# Shaping a minibinder against type III pantothenate kinase

The starting design is a 65-residue minibinder with two strands and two helices, set against type III pantothenate kinase from Alistipes.

Target sequence: AATLRGRVDYLLEFTSQTPVPIGNAYLTPETLGRDRLAAAVGATVLYPGENVLIVDFGTAVTIDLVTADNTFRGGCISPGVKTRFRALHDYTAKLPLCAATEDEGLSGLTTEEAIELGVMNGIAFEIEGYVVRMREQIDGLCVIFTGGDAKFFVKRIKNTIFANCNLVFCGLNRILEHNASEEHLD

Starting binder: KILALILEIDDDEDAEKILAQSKEFIKETGKLPIIAIKKKDDEDSEEKLLKYLDENIEFYEKLNQ

Structure prediction before any mutation:
């Protein structure tokens, strides 16, 4: 840390106590993944004035809502693509370790196909359900896909699907700038 | 000016994901944020941060040539 401080003009440790330029309705902010909060901040930068549903396809699939008033409203966490495949392999005696597929069939005729379709369709149907229900409650919802596995799902859900791999990084930069400007650093 | 943020992450795969996005962010925005990843029990995280800093500065400077 001391060596790094000598190399930079401002150093911020991002914790649950760090001021961020959005509201946070999460009741347990100390347990909120900083990547989820950063993505919400990024959404307010890239989609100002919008209600944004952020779907991050990582180790977990997270579905988070940021409302147009720049407030993080929490969301849902479920297992991601690789996590689901590994769980089927690791917690059963005989199921093989499978990987993502772009096949959108509804019925597999091999064990591998059944696993592949079950995992990929399961996530896709889960996300579709959330998007449909959220749009019934929220006018003008902007749905953003991000994360390493987003590529498998971008074409499967209609309307305003925008995969932005830099959402978290954009948020982290905004948080950094927010705190650096409050310190009035020059 | 170089502004740096330390982000504490417990999962190496999540850390690698965030670090992999830095060069595209620099390219798309022209900004040079340094995102430092600190694992809970990792004493060599400062060495990784300094290496990451050097790589991103070098990348940024090449884009401006």
């Amino acid at each position: 840390a001391a060596t790094l401080r000598g190399r930079v003009d401002y150093l911020l440790e991002f914790t649950s106590q760090t001021p961020v330029p959005i509201g946070n309705a999460y009741l347990t902010p100390e347990t909120l993944g900083r990547d989820r909060l950063a993505a919400a901040v990024g959404a307010t930068v890239l989609y100002p004035g919008e209600n944004v549903l952020i779907v991050d396809f990582g180790t977990a699939v997270t579905i988070d809502l940021v409302t147009a008033d720049n407030t993080f409203r929490g969301g849902c966490i479920s297992p991601g693509v690789k996590t689901r495949f590994r769980a089927l392999h690791d917690y059963t005696a005989k199921l093989p370790l499978c990987a993502a597929t772009e096949d959108e069939g509804l019925s597999g005729l091999t064990t591998e196909e059944a696993i592949e379709l079950g995992v990929m369709n399961g996530i896709a149907f889960e996300i579709e359900g959330y998007v449909v229900r959220m749009r019934e409650q929220i006018d003008g919802l902007c749905v953003i896909f991000t994360g390493g596995d987003a590529k498998f799902f971008v074409k499967r859900i209609k309307n305003t699907i925008f995969a932005n791999c830099n959402l978290v990084f954009c948020g982290l930069n905004r948080i950094l700038e927010h705190n650096a400007s409050e310190e009035h650093l020059d | 000016k170089i502004l740096a943020l330390i982000l504490e992450i417990d999962d190496d795969e999540d850390a690698e994901k965030i670090l992999a996005q830095s060069k595209e962010f620099i390219k798309e925005t022209g900004k040079l944020p340094i995102i430092a990843i600190k694992k809970k029990d990792d004493e060599d995280s400062e060495e990784k941060l300094l290496k990451y800093l050097d790589e991103n500065i070098e990348f940024y400077e090449k884009l401006n040539q």

The binder's first strand pairs with the target's strand around Y10 and L12 through backbone hydrogen bonds. Its first helix and second strand cover a target helix carrying F169, L172 and N173, while its second helix rests against target L4, R7 and V8.

All structures and binding effects described here are computed predictions, not measurements. Each trial applies edits to the template, the best design so far, and is compared with it.

## The paired strand and the flanking helices

Binder L3 lies against target L176 and A180, while binder E8 has no steady partner. What does L3I + E8D do?

The pair is predicted to destabilize the complex, and the starting design remains the template. No reliable pose emerges, so there are no new contacts to interpret, and neither edit can be singled out.

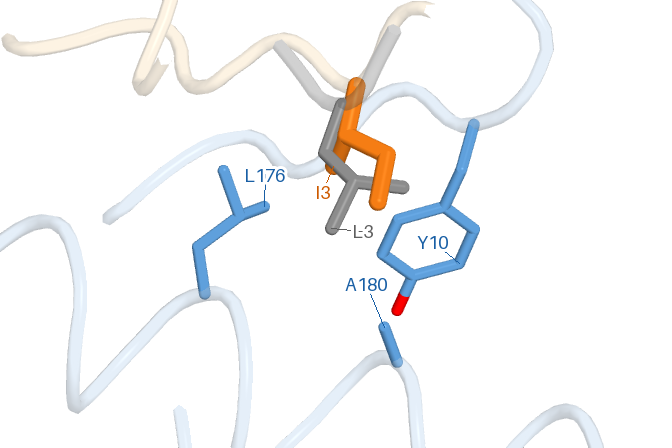
L3I with target Y10, L176 and A180; close-ups show the old side chain in gray, the new one in orange and target residues in blue. The close-ups each come from a single predicted structure, whose polar contacts are dashed; the discussion ignores those that don't recur across predictions.

Binder I18 touches target F169, and binder D54 forms a salt bridge with target R7. How does I18M + D54Y fare?

Predicted affinity is about the same, and the template stays. Methionine still meets F169, and tyrosine rests against R7. Packing may substitute for the salt bridge, or the two edits may offset each other.

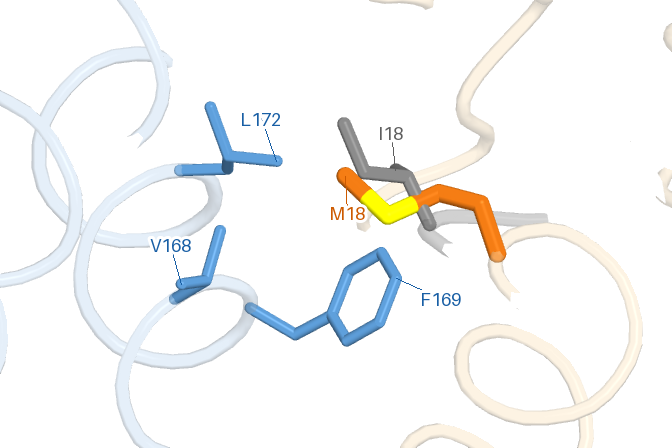
I18M beside target V168, F169 and L172.

Binder L7 sits among target F14, R34 and L172, and binder P33 lies on target F169 and N173. What follows from L7H + P33N?

Predicted affinity is much higher, and this design becomes the template. Histidine keeps leucine's neighbors and adds a hydrogen bond to target D35. Asparagine hydrogen-bonds to target N173 and E177 and touches L176. Elsewhere, binder E8 gains a salt bridge with target R34, and binder Q21 a hydrogen bond to target N166. Both edits seem to supply partners for polar groups beside a hydrophobic patch, though their separate contributions are unknown.

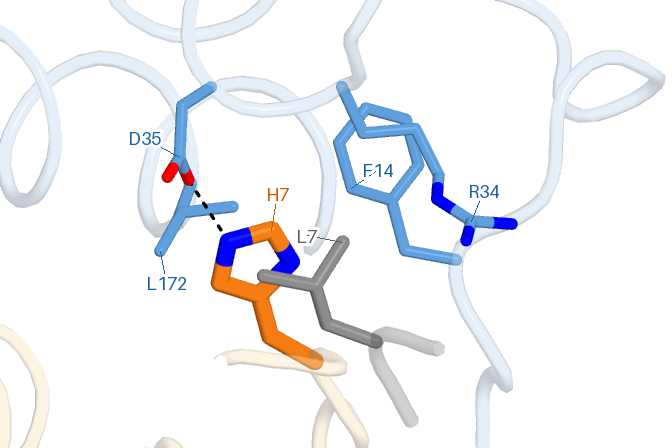
L7H among target F14, R34, D35 and L172.

## Around the target's F169 helix

Binder Q21 hydrogen-bonds to target N166 and the backbone of C165, and packs against N166 and F169. What happens with Q21M?

This edit is predicted to impair binding severely and is dropped. Methionine keeps the packing but makes neither hydrogen bond, which suggests that glutamine's amide matters here.

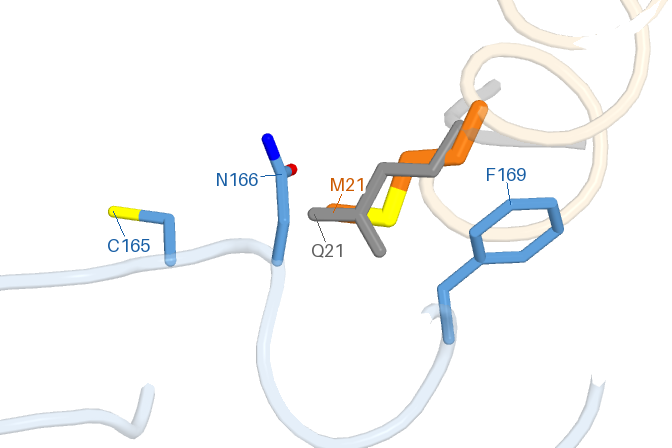
Q21M next to target C165, N166 and F169.

Binder I18 now contacts target V168, F169 and L172, while binder L50 contacts target T3, L4 and R7. What is the effect of I18L + L50F?

The combination is expected to hurt, so the template is unchanged. Leucine retains all of position 18's partners, but phenylalanine keeps only L4, and binder E46 and L49 lose their packing on that residue. The bulky ring may disturb the second helix's seating, although the trial does not isolate it.

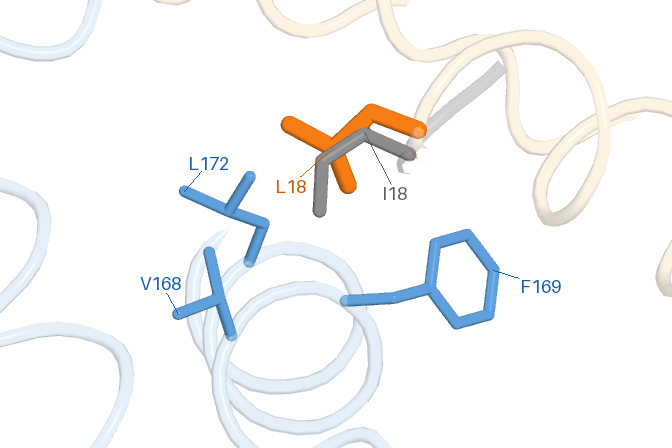
I18L facing target V168, F169 and L172.

Binder F25 rests on target F169 and N173. How does the complex respond to F25W?

The edit is predicted to be highly damaging and is not kept. Tryptophan touches the same residues, while a few contacts shift elsewhere. Its larger ring may fit poorly, but the contacts alone do not explain so large an effect.

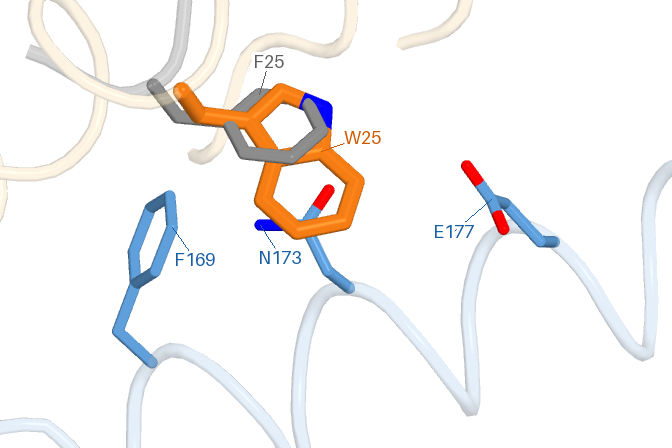
F25W with target F169, N173 and E177.

## The second strand and its neighbors

Binder I37, in the second strand, has no steady contact with the target. What does I37P change?

It is predicted to be tolerated, with no clear gain, so the template stands. Proline makes no steady contact either. It often disrupts strands by removing a backbone hydrogen-bond donor, but this position apparently accommodates it.

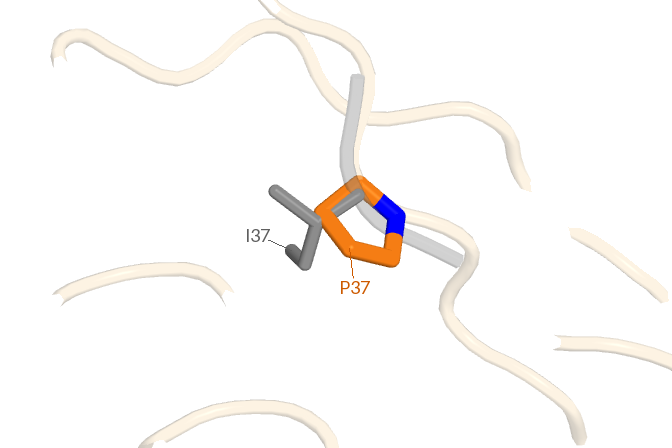
I37P, with no target residue close enough to be drawn.

Binder N33 hydrogen-bonds to target N173 and E177 and touches L176. Binder E46 hydrogen-bonds to the backbone of target A1 and touches L4. What comes of N33Q + E46Y?

Together they are predicted to destabilize the complex greatly, and both are discarded. Glutamine keeps the hydrogen bonds but packs against E177 instead of L176. Tyrosine lies on target A1, T3 and L4, hydrogen-bonding to the latter two. These plausible contacts do not account for the result, and either edit could be responsible.

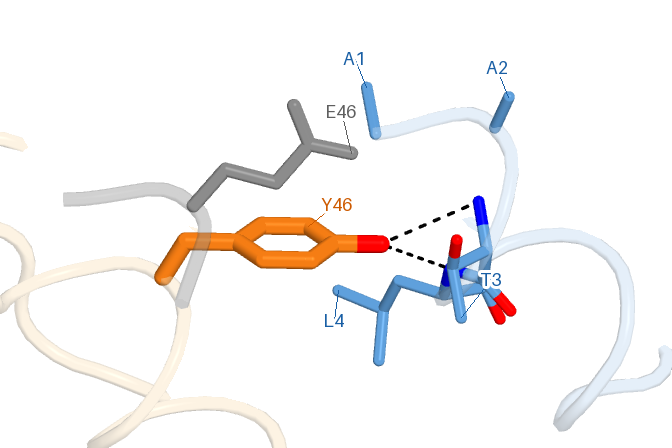
E46Y alongside target A1, A2, T3 and L4.

Binder I18 packs against target V168, F169 and L172, while binder S22 only grazes F169. How does I18L + S22T compare with the template?

The pair is predicted to improve binding, and both edits enter the template. Leucine contacts F169 and L172, and threonine still only brushes F169. No added contact explains the gain. Since I18L also appeared with L50F, the different outcomes point to its companion edits without establishing what leucine does alone.

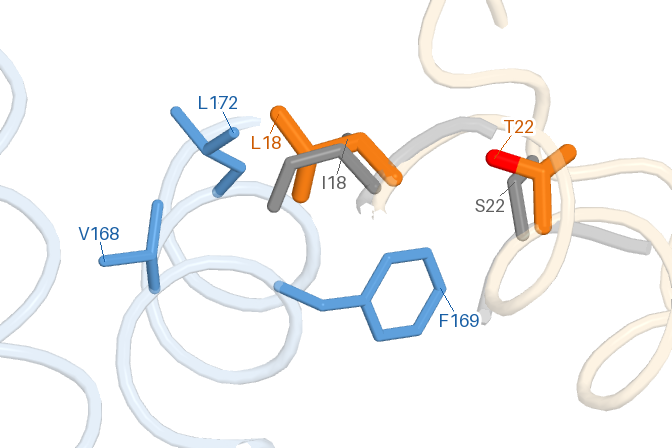
I18L + S22T near target V168, F169 and L172.

## The strand's edges and the second helix

Binder H7 nestles among target F14, R34 and L172 and hydrogen-bonds to D35, while binder E46 still meets target A1 and L4. What does H7E + E46R bring?

Predicted affinity is far lower, and the template is retained. The binder has no dependable pose. Glutamate could be repelled by target D35, but the simultaneous charge reversal at binder position 46 leaves the cause open.

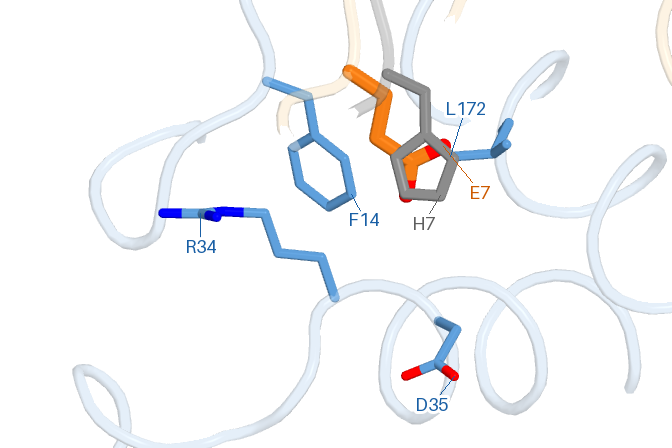
H7E with target F14, R34, D35 and L172.

Binder L53 touches target V8, and binder D54 pairs with target R7. What is the outcome of L53A + D54P?

These edits are expected to hurt badly and are set aside. Neither new residue holds a steady target contact. Lost packing and a lost salt bridge may both contribute, and proline may also distort the helix.

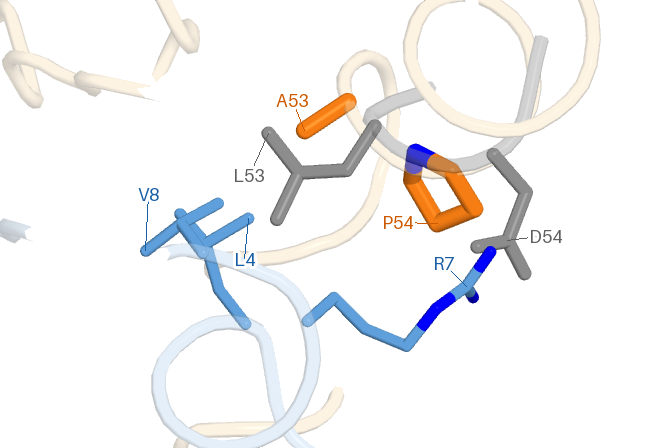
L53A + D54P opposite target L4, R7 and V8.

Binder L3 rests against target L176 and A180. What happens when it becomes alanine, in L3A?

The edit is predicted to impair binding, so leucine stays. Alanine touches L176 but no longer reaches A180, probably leaving this hydrophobic surface less well covered.

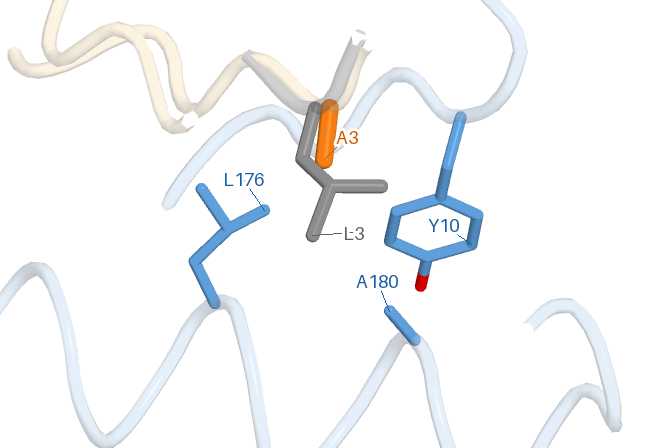
L3A beside target Y10, L176 and A180.

## Where the binder's helices meet the target

Binder Q21 hydrogen-bonds to target N166 and the C165 backbone, and touches F169. How does Q21I fare?

Predicted affinity drops sharply, and glutamine is retained. Isoleucine keeps only the F169 contact. Like methionine, it lacks the amide, strengthening the inference that this position needs hydrogen bonds as well as packing.

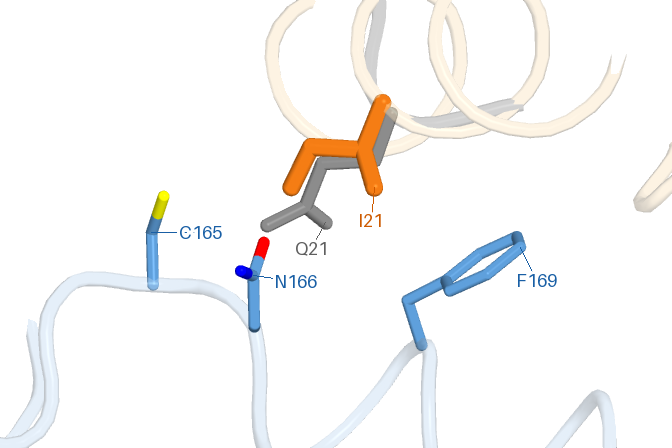
Q21I near target C165, N166 and F169.

Binder L50 lies against target T3, L4 and R7. What does L50D do?

It is predicted to destabilize the complex and is not carried forward. Aspartate makes only glancing contact with target A2, T3 and L4, and forms no salt bridge with R7. A short, charged side chain seems a poor replacement for leucine's packing.

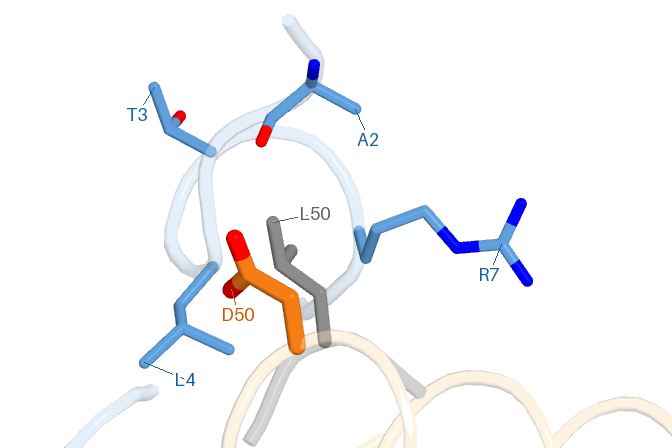
L50D with target A2, T3, L4 and R7.

Binder E46 hydrogen-bonds to the backbone of target A1 and packs against L4. What is expected of E46M?

This edit is expected to hurt, leaving the template as it is. Methionine has no steady target contact. Glutamate may help hold the target's N-terminal segment, though the earlier tyrosine variant cautions that hydrogen bonds there guarantee nothing.

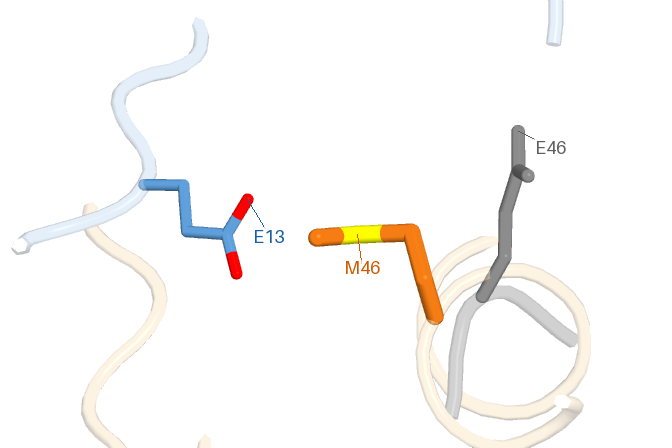
E46M, with the old binder laid onto the new pose and target E13 drawn.

Binder F25 covers target F169 and N173. What follows from F25G?

Predicted affinity is lower, and phenylalanine stays. Glycine loses both contacts and may also loosen the helix. The predicted penalty is smaller than for tryptophan, suggesting that an ill-fitting ring costs more here than a gap.

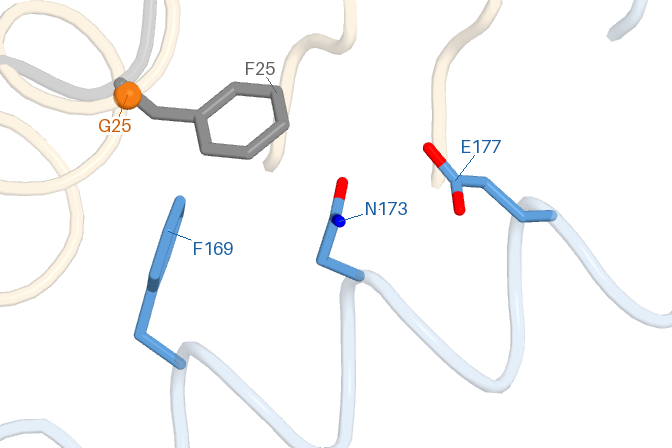
F25G facing target F169, N173 and E177.

Binder A36, in the second strand, has no steady target partner. What is the effect of A36L?

The edit is predicted to be advantageous and joins the template. Leucine reaches target L4, which binder L53 now also touches, while binder E46 shifts its hydrogen bond to the L4 backbone. The longer side chain probably fills out the hydrophobic cluster around that residue.

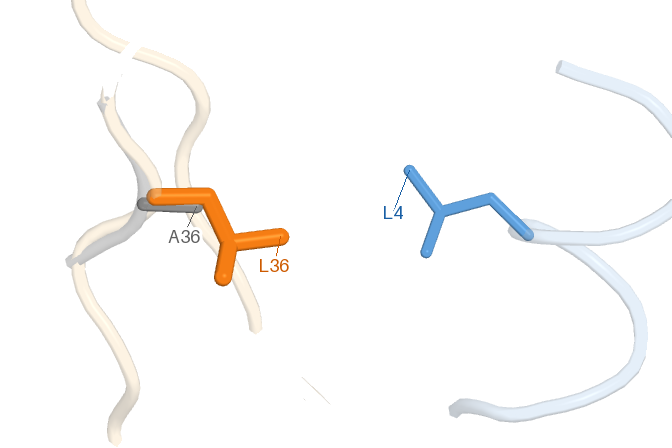
A36L next to target L4.

## What this target wants

The best design carries L7H + I18L + S22T + P33N + A36L. It has a confidently modelled interface and much higher predicted affinity than the starting design.

Final binder: KILALIHEIDDDEDAEKLLAQTKEFIKETGKLNIILIKKKDDEDSEEKLLKYLDENIEFYEKLNQ

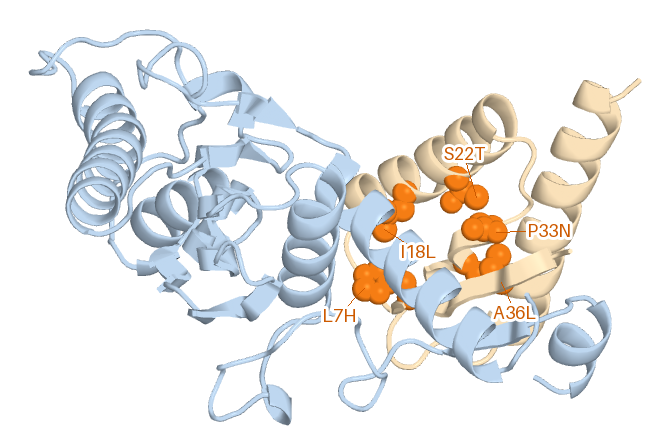
The whole final complex, with the target in pale blue, the binder in pale orange and side chains that differ from the start as orange spheres.

The predictions favor a binder that pairs its first strand with the target's and surrounds that pairing with well-sized hydrophobic side chains. Binder L3 and L5 cover target L176 and its neighbors, while binder L18, F25 and I35 gather around target F169. Binder L36, L49, L50 and L53 enclose target L4.

At the edges of these patches, the predictions favor specific polar partners. The clearest case is binder Q21, whose amide meets target C165 and N166. Binder H7, facing target D35, and binder N33, facing target N173 and E177, are supported as a pair. Glutamate at binder position 46 is preferred to methionine beside the target's N-terminus.

The predictions argue against methionine or isoleucine at binder position 21, tryptophan or glycine at 25, alanine at 3 and aspartate at 50. Glutamate at 7, phenylalanine at 50 and proline at 54 also merit caution, although each was tried only alongside another edit.